The surface this minibinder covers on its target, a flavodoxin domain-containing protein from Eubacteriales, includes a helix where phenylalanine, methionine and leucine side chains lie among lysines and an arginine, along with neighboring loop residues.

The target sequence is: MNSIILYGSCYGTSMRYAQALAKETGLRCVSCDQAPALRDYDRLFYVGGLYAGGVWGLSAALRKLPTDARTELILLTVGLADPEDPENRKNIKASAQKQIPGWLFQRTRIFHLRGGIDYQKLKFKHKTMMKMLYRKVKKIPPDQQNAETKAMIETYGQTVDFVDFNRLRPVIEQLSL

The starting binder, 63 residues forming three helices, is: MFSKAEYEREYEEARATYKTSKDPEIRRRAIETLDYFRNEMILLDGGELSESAKERRRRFLAS

Modelled complex:
């Protein structure tokens, strides 16, 4: 089994989780922008932050898969809201399903992580994107805001760190890494 | 994921920042922001960017 860990760059905590998983497992770990050819890998781990339209960078990373790929996807989502909330898990799965080709979705397992954000350390591009996301989701009526939207609004402009590396234990144990 | 109207809003805010700020670094970032969102709107309308605009966009996205 050849596996690789890719991570997105929307939140810095995706990298922290990916590097922790790599350290525990010995797997190759790279930013999705620096991903090698994926043809030789049977399993792809993708660690990505949540945003209003799904998992950051996931669609671009998946376009790198060959058309005849038999890869399985292990998706680790990094959100700001409670990863144990059943409604939140359902919404995340629905969003991910829109980004993932049907054939791959049947081979996808999703693990839910909780991350953080430090607006003082965001690069200009990421700060701009978060401002645009904030303005977009703030227009949603409060009674129609999902958990990730509420968490994003409540934490905007702040420094929060909900990282819990113990949430990697199910990933390691359930996949016998 | 973002609409043209959302890009227009960011463009106009950066333009206002450029007009009102006296800080050279704030003015420089405002110009970069204007350029980026103007180009994103061109792409949304099905237009093409010049080679220099493509390079500036690449640098903005990498920053």
């Amino acid at each position: 089994m050849n596996s690789i860990i890719l991570y997105g760059s929307c939140y810095g905590t995706s990298m922290r989780y990916a590097q922790a998983l790599a350290k525990e497992t010995g797997l190759r770990c790279v930013s999705c922008d620096q991903a090698p050819a994926l043809r030789d890998y049977d399993r792809l781990f993708y660690v990505g932050g949540l945003y209003a339209g799904g998992v950051w960078g996931l669609s671009a990373a998946l376009r790198k898969l060959p058309t005849d790929a038999r890869t399985e996807l292990i998706l680790l989502t990094v959100g700001l809201a409670d990863p144990e909330d059943p409604e939140n898990r359902k919404n995340i799965k629905a969003s991910a399903q829109k980004q993932i080709p049907g054939w791959l979705f049947q081979r996808t397992r999703i693990f839910h992580l909780r991350g953080g954000i430090d607006y003082q350390k965001l690069k200009f591009k990421h700060k701009t994107m978060m401002k645009m996301l904030y303005r977009k989701v703030k227009k949603i009526p409060p009674d129609q805001q999902n958990a990730e939207t509420k968490a994003m609004i409540e934490t905007y402009g702040q420094t929060v760190d909900f990282v819990d590396f113990n949430r990697l234990r199910p990933v390691i144990e359930q996949l016998s890494l | 994921m973002f609409s043209k109207a959302e890009y227009e809003r960011e463009y106009e805010e950066a333009r206002a920042t450029y007009k009102t700020s006296k800080d050279p670094e704030i003015r420089r970032r405002a110009i970069e922001t204007l350029d980026y969102f103007r180009n994103e709107m061109i792409l949304l309308d099905g237009g093409e960017l010049s080679e220099s605009a493509k390079e500036r966009r690449r640098r903005f996205l990498a920053s």

Every structure and every effect on binding here comes from a prediction model and its assessment of the interface, not from measurement.

At the start, the binder's Phe2, Tyr7 and Phe37 gather around the target's Met132, while glutamates on binder helix 1 pair with the target's Lys131, Arg135 and Lys136. Each variant is made from, and compared with, the best design so far, called the working design.

What happens with threonine in place of Ala14, in helix 1? The variant is far superior by the score and becomes the working design. Alanine has no steady contact, whereas threonine rests against the target's Phe124. The binder shifts, bringing its Thr17, Ile26 and Ala30 onto the same ring as its Phe60 leaves. The slightly larger side chain appears to help helices 1 and 2 form a shared pocket.

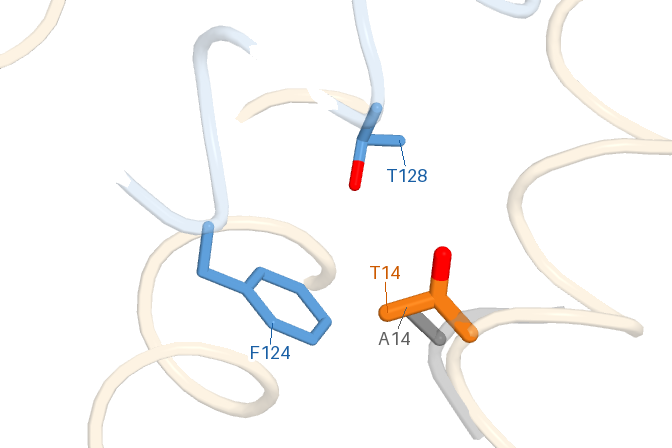
Threonine in place of Ala14 is shown near target Phe124 and Thr128, with the old side chain gray, the new one orange and target residues blue. In every panel, a dashed line is a polar contact in that particular model; the text counts only contacts that most of the models share.

How does arginine fare in place of Glu6, in helix 1? It is computed to be highly unfavorable. Glutamate forms a salt bridge with the target's Lys136, and with arginine the binder cannot be placed reliably. Charge reversal probably turns attraction to this basic patch into repulsion.

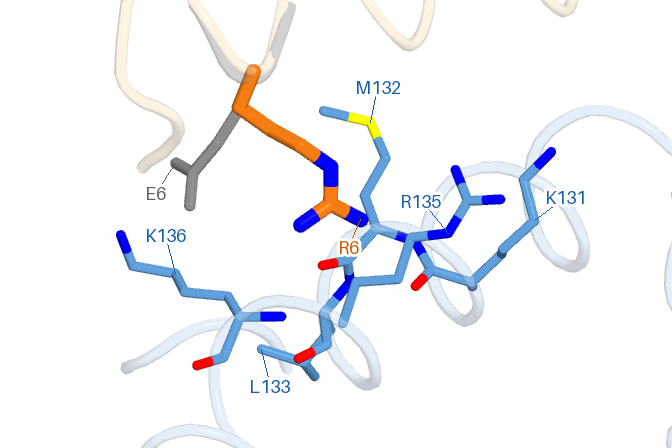
Arginine in place of Glu6 is overlaid on the earlier pose, near target Lys131, Arg135 and Lys136.

What about lysine in place of Thr33, in helix 2? By the score, this variant is far inferior. Both side chains touch the target's Phe124, but the binder moves and its Thr14, Thr17 and Ile26 lose the ring. A long, charged residue here seems to disturb the pocket.

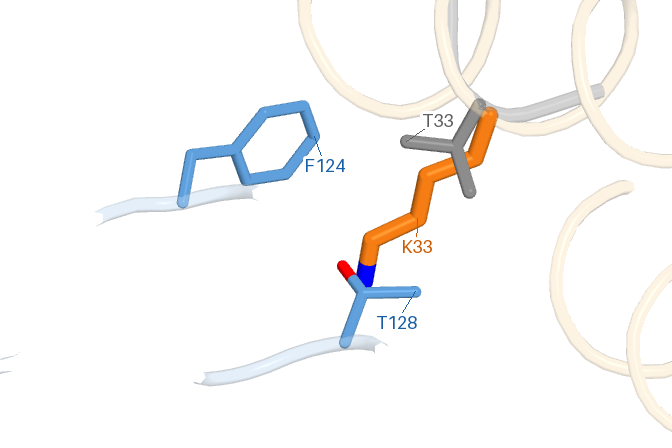
Lysine in place of Thr33 appears beside target Phe124 and Thr128.

What follows from leucine in place of Phe2, in the opening loop, and phenylalanine in place of Arg29, in helix 2? The pair is computed to be strongly unfavorable. In the working design, Phe2 lies against the target's Met132, Leu133 and Lys136, and Arg29 against its Phe124. The variant has no dependable pose, and either mutation could be responsible.

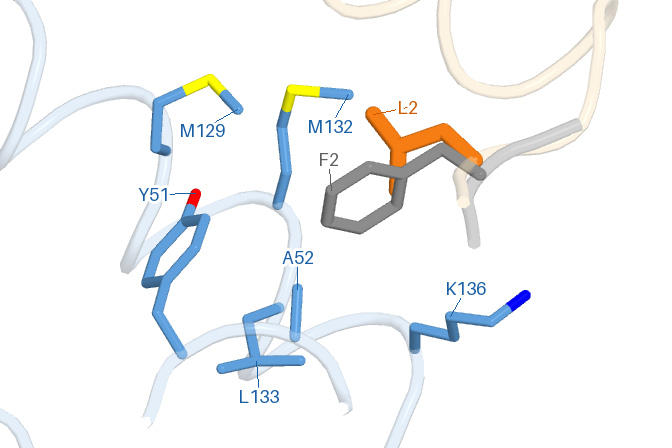
Leucine in place of Phe2 is overlaid on the earlier pose, near target Tyr51, Met132, Leu133 and Lys136.

What does proline do in place of Arg59, in helix 3? The result is far inferior by the score. Arginine only grazes the target's Lys125, and proline only grazes its Trp56. Yet the pose changes, and the binder's Ile26, Phe37 and Ser63 part from target Phe124, Met129 and Asp33, respectively. Proline lacks the backbone hydrogen a helix needs, so distortion is a plausible cause.

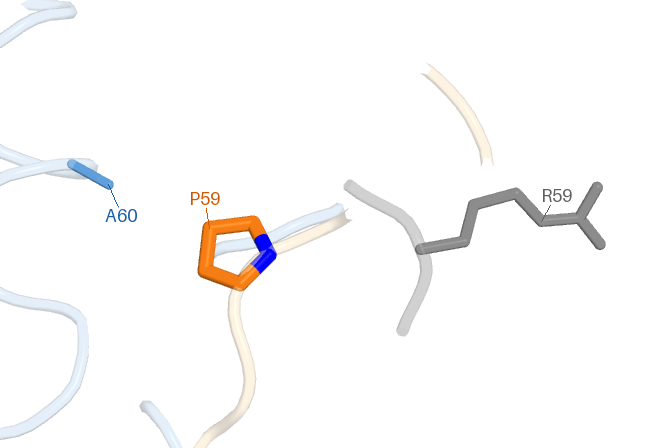
Proline in place of Arg59 is drawn with target Ala60.

How does lysine in place of Thr33 combine with tyrosine in place of the terminal Ser63? The combination is computed to be unfavorable. Tyrosine gives up serine's hydrogen bonds to the target's Lys125 and His126, instead leaning on both and on Cys10, with a backbone hydrogen bond to target Tyr11. The binder shifts, and its Glu32 gains a salt bridge to Lys125. As with lysine alone, however, its Thr14, Thr17 and Ile26 leave target Phe124, which may explain the setback.

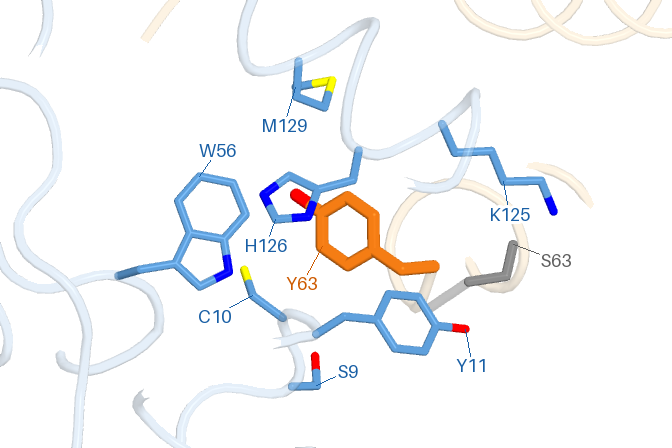
Tyrosine in place of Ser63 is shown among target Cys10, Tyr11, Lys125 and His126.

What comes of aspartate in place of Glu6 with asparagine in place of Phe37, in helix 2? This variant is far inferior by the score. Glu6 had paired with the target's Lys136, and Phe37 had covered its Thr128, Met129 and Met132, but now no reliable arrangement emerges. A shorter acid may reach less well, and a small amide may suit methionines poorly, though the two effects cannot be separated.

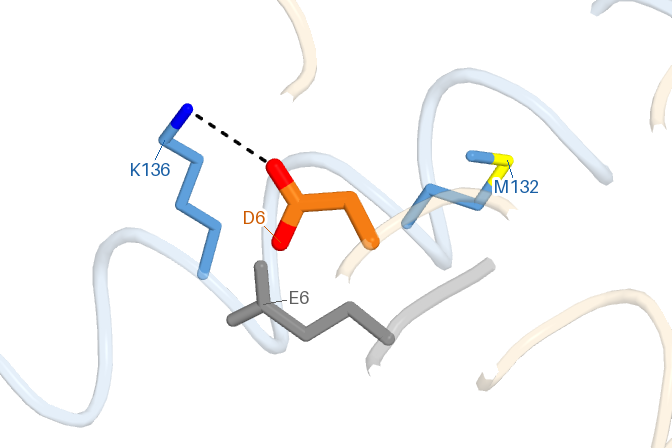
Aspartate in place of Glu6 appears with target Met132 and Lys136.

How does leucine compare in place of Tyr7, in helix 1? It is computed to be unfavorable. Tyrosine sits against the target's Met132, which leucine scarcely reaches. Hydrophobic character alone seems insufficient without the ring's reach and broad face.

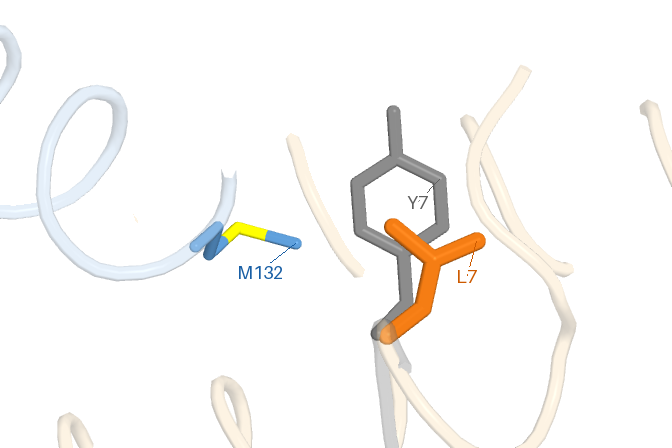
Leucine in place of Tyr7 is shown next to target Met132.

What is the effect of alanine in place of Glu10, in helix 1? The score is essentially unchanged, and the working design keeps glutamate. Salt bridges to the target's Lys131 and Arg135 disappear, while contact with its Met132 remains. Those bridges may be dispensable because the binder's Glu13 pairs with the same residues.

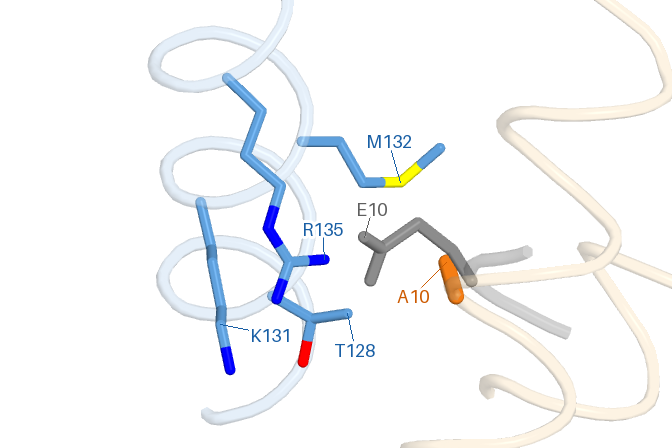
Alanine in place of Glu10 is drawn with target Lys131, Met132 and Arg135.

What about leucine in place of both Phe2 and helix 1's Glu13? Together they are computed to be very unfavorable. The mutations remove the ring lying on target Met132 and Leu133 and the acid paired with target Lys131 and Arg135, and the binder's placement becomes uncertain. Both variants with Leu2 behave this way, although neither tests it alone.

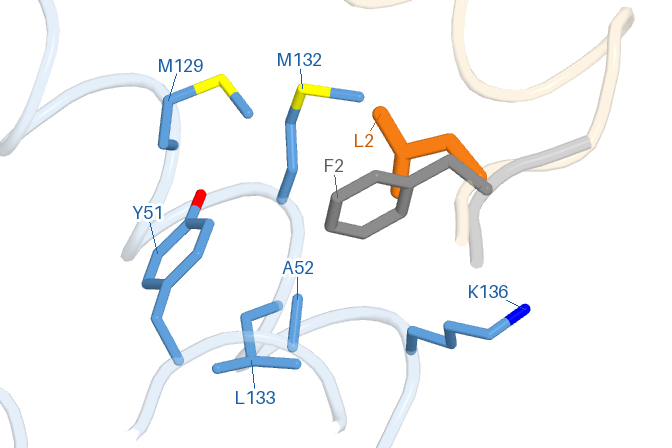
Leucine in place of Phe2 is superimposed on the earlier pose, beside target Met129, Met132 and Leu133.

What happens with histidine in place of Met1 and serine in place of Arg29? The variant is superior by the score, and both mutations join Thr14 in the working design. Histidine keeps methionine's backbone hydrogen bond to the target's Lys136. Serine retains contact with target Phe124 and adds a hydrogen bond to the backbone of target Lys125. Elsewhere, the binder's Phe2 reaches target Tyr51, and its Phe60 reaches target Met129. The new hydrogen bond may contribute, but neither mutation can be credited alone.

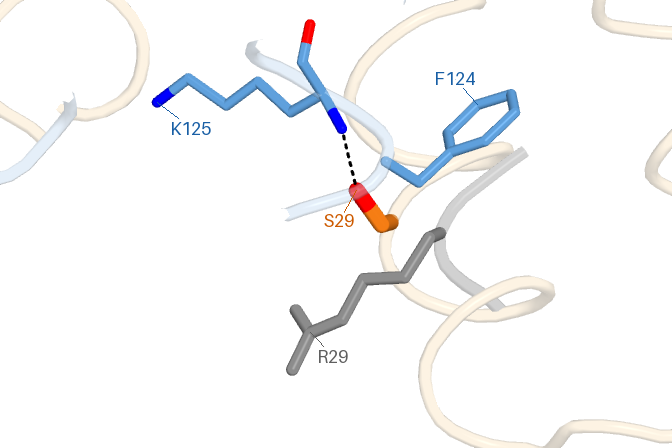
Serine in place of Arg29 appears beside target Phe124 and Lys125.

How does glutamate fare in place of both Phe37 and helix 3's Phe60? By the score it is far inferior. Both rings had touched the target's Met129, and without them no trustworthy pose is found. Carboxylates are costly to remove from water, so they probably suit this nonpolar surface badly.

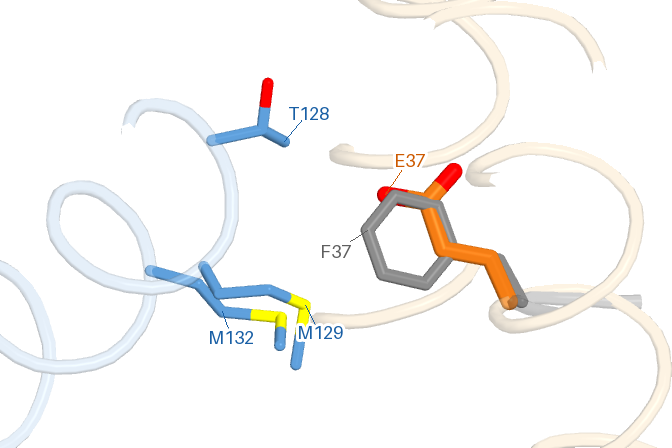
Glutamate in place of Phe37 is overlaid on the earlier pose, near target Thr128, Met129 and Met132.

What does tyrosine do in place of both Ser29 and helix 3's Arg58? The change is computed to be highly unfavorable. Tyr29 still meets the target's Phe124 but lacks serine's hydrogen bond. Tyr58 keeps contact with target Ala60, adds Arg63 and removes a like-charge approach to Lys64. That apparent relief may be outweighed by the missing hydrogen bond and by binder Phe60 leaving target Met129.

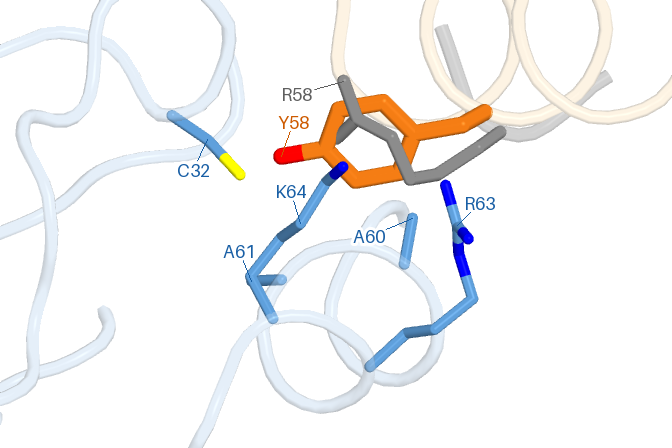
Tyrosine in place of Arg58 is shown with target Ala60, Arg63 and Lys64.

What follows from leucine in place of Arg9 and glycine in place of Glu10, both in helix 1? The variant is inferior by the score. Leucine stays against the target's Arg135 without arginine's like charge, while glycine loses the salt bridges and nearly all contact with target Met132. Since alanine is tolerated at position 10, lost packing or a more flexible helix is a likelier cause than lost charge, though leucine may share the blame.

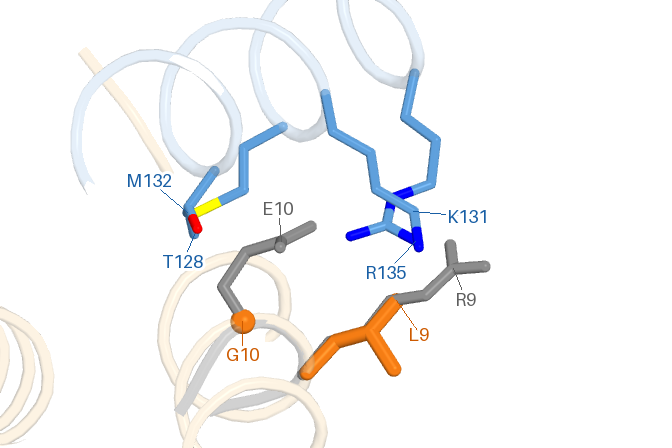
Leucine in place of Arg9 and glycine in place of Glu10 appear with target Lys131, Met132 and Arg135.

How does tyrosine in place of Thr33 combine with glutamine in place of Arg58? The pair is computed to be strongly unfavorable. Where threonine only brushes the target, tyrosine presses on its Lys125 and Thr128 and hydrogen bonds to the backbone of Lys125 and Met129. Glutamine gives up arginine's contact with target Ala60. The binder's Thr14 also leaves target Phe124, as in the Lys33 variants, suggesting that bulk at position 33 disrupts the pocket despite adding contacts.

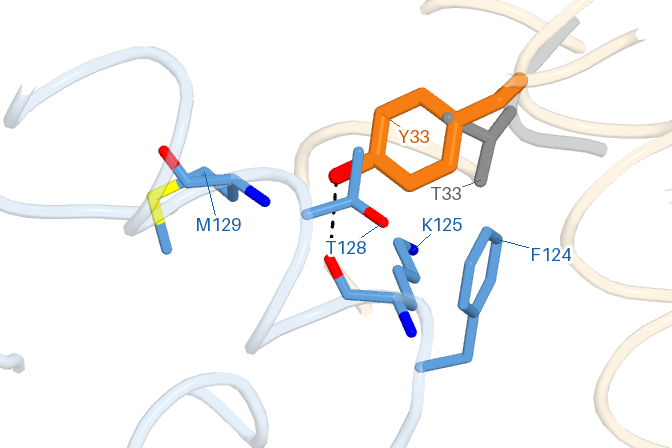
Tyrosine in place of Thr33 is drawn among target Phe124, Lys125, Thr128 and Met129.

What comes of serine in place of Ala30, in helix 2, and glycine in place of Phe60? The outcome is far inferior by the score. Serine retains little of alanine's contact with the target's Phe124. Glycine preserves a backbone hydrogen bond to target Lys125 but has no side chain to lay against Lys125 and Met129. Binder Ser29 also loses its hydrogen bond. Poorer packing at either mutated site could account for the result.

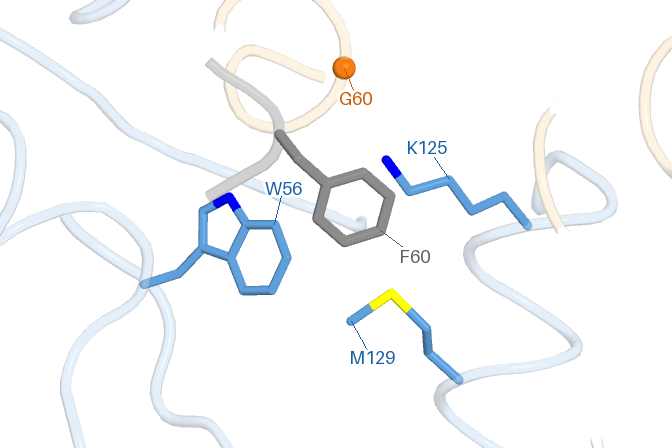
Glycine in place of Phe60 is shown near target Trp56, Lys125 and Met129.

The best design overall carries His1, Thr14 and Ser29. It is far superior to the start by the score, and its interface is predicted with confidence.

Its sequence is: HFSKAEYEREYEETRATYKTSKDPEIRRSAIETLDYFRNEMILLDGGELSESAKERRRRFLAS

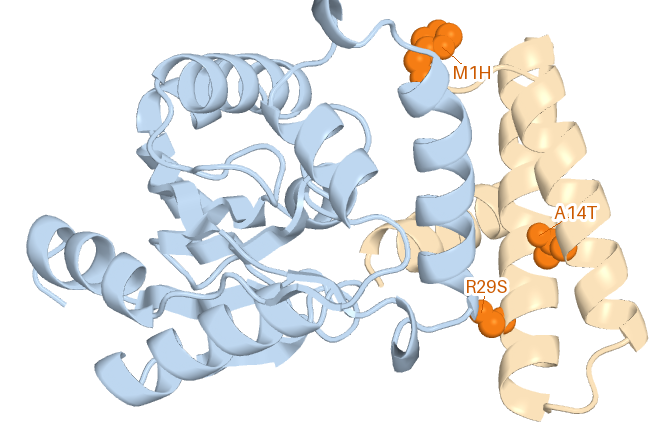
The whole complex is shown with the target pale blue, the binder pale orange and the side chains that differ from the start as orange spheres.

The predictions favor a binder that surrounds the target's Phe124 with modest side chains: Thr14, Thr17, Ile26, Ser29 and Ala30. Threonine at 14 is the only improvement isolated in a single mutation, while serine at 29 offers a hydrogen bond to the target backbone. Over the target's Met129 and Met132, they favor aromatic rings at binder positions 2, 7, 37 and 60, although only position 7 is tested alone.

Along the target's basic edge, the predictions favor glutamate at binder position 6 and, less certainly, at 13, while position 10 accepts alanine. They count against positive charge at 6, long or bulky residues at 33 and proline at 59. On the evidence of paired mutations, they also count against aromatic residues at 29, glycine at 10 or 60, and polar replacements for the rings covering the target's methionines.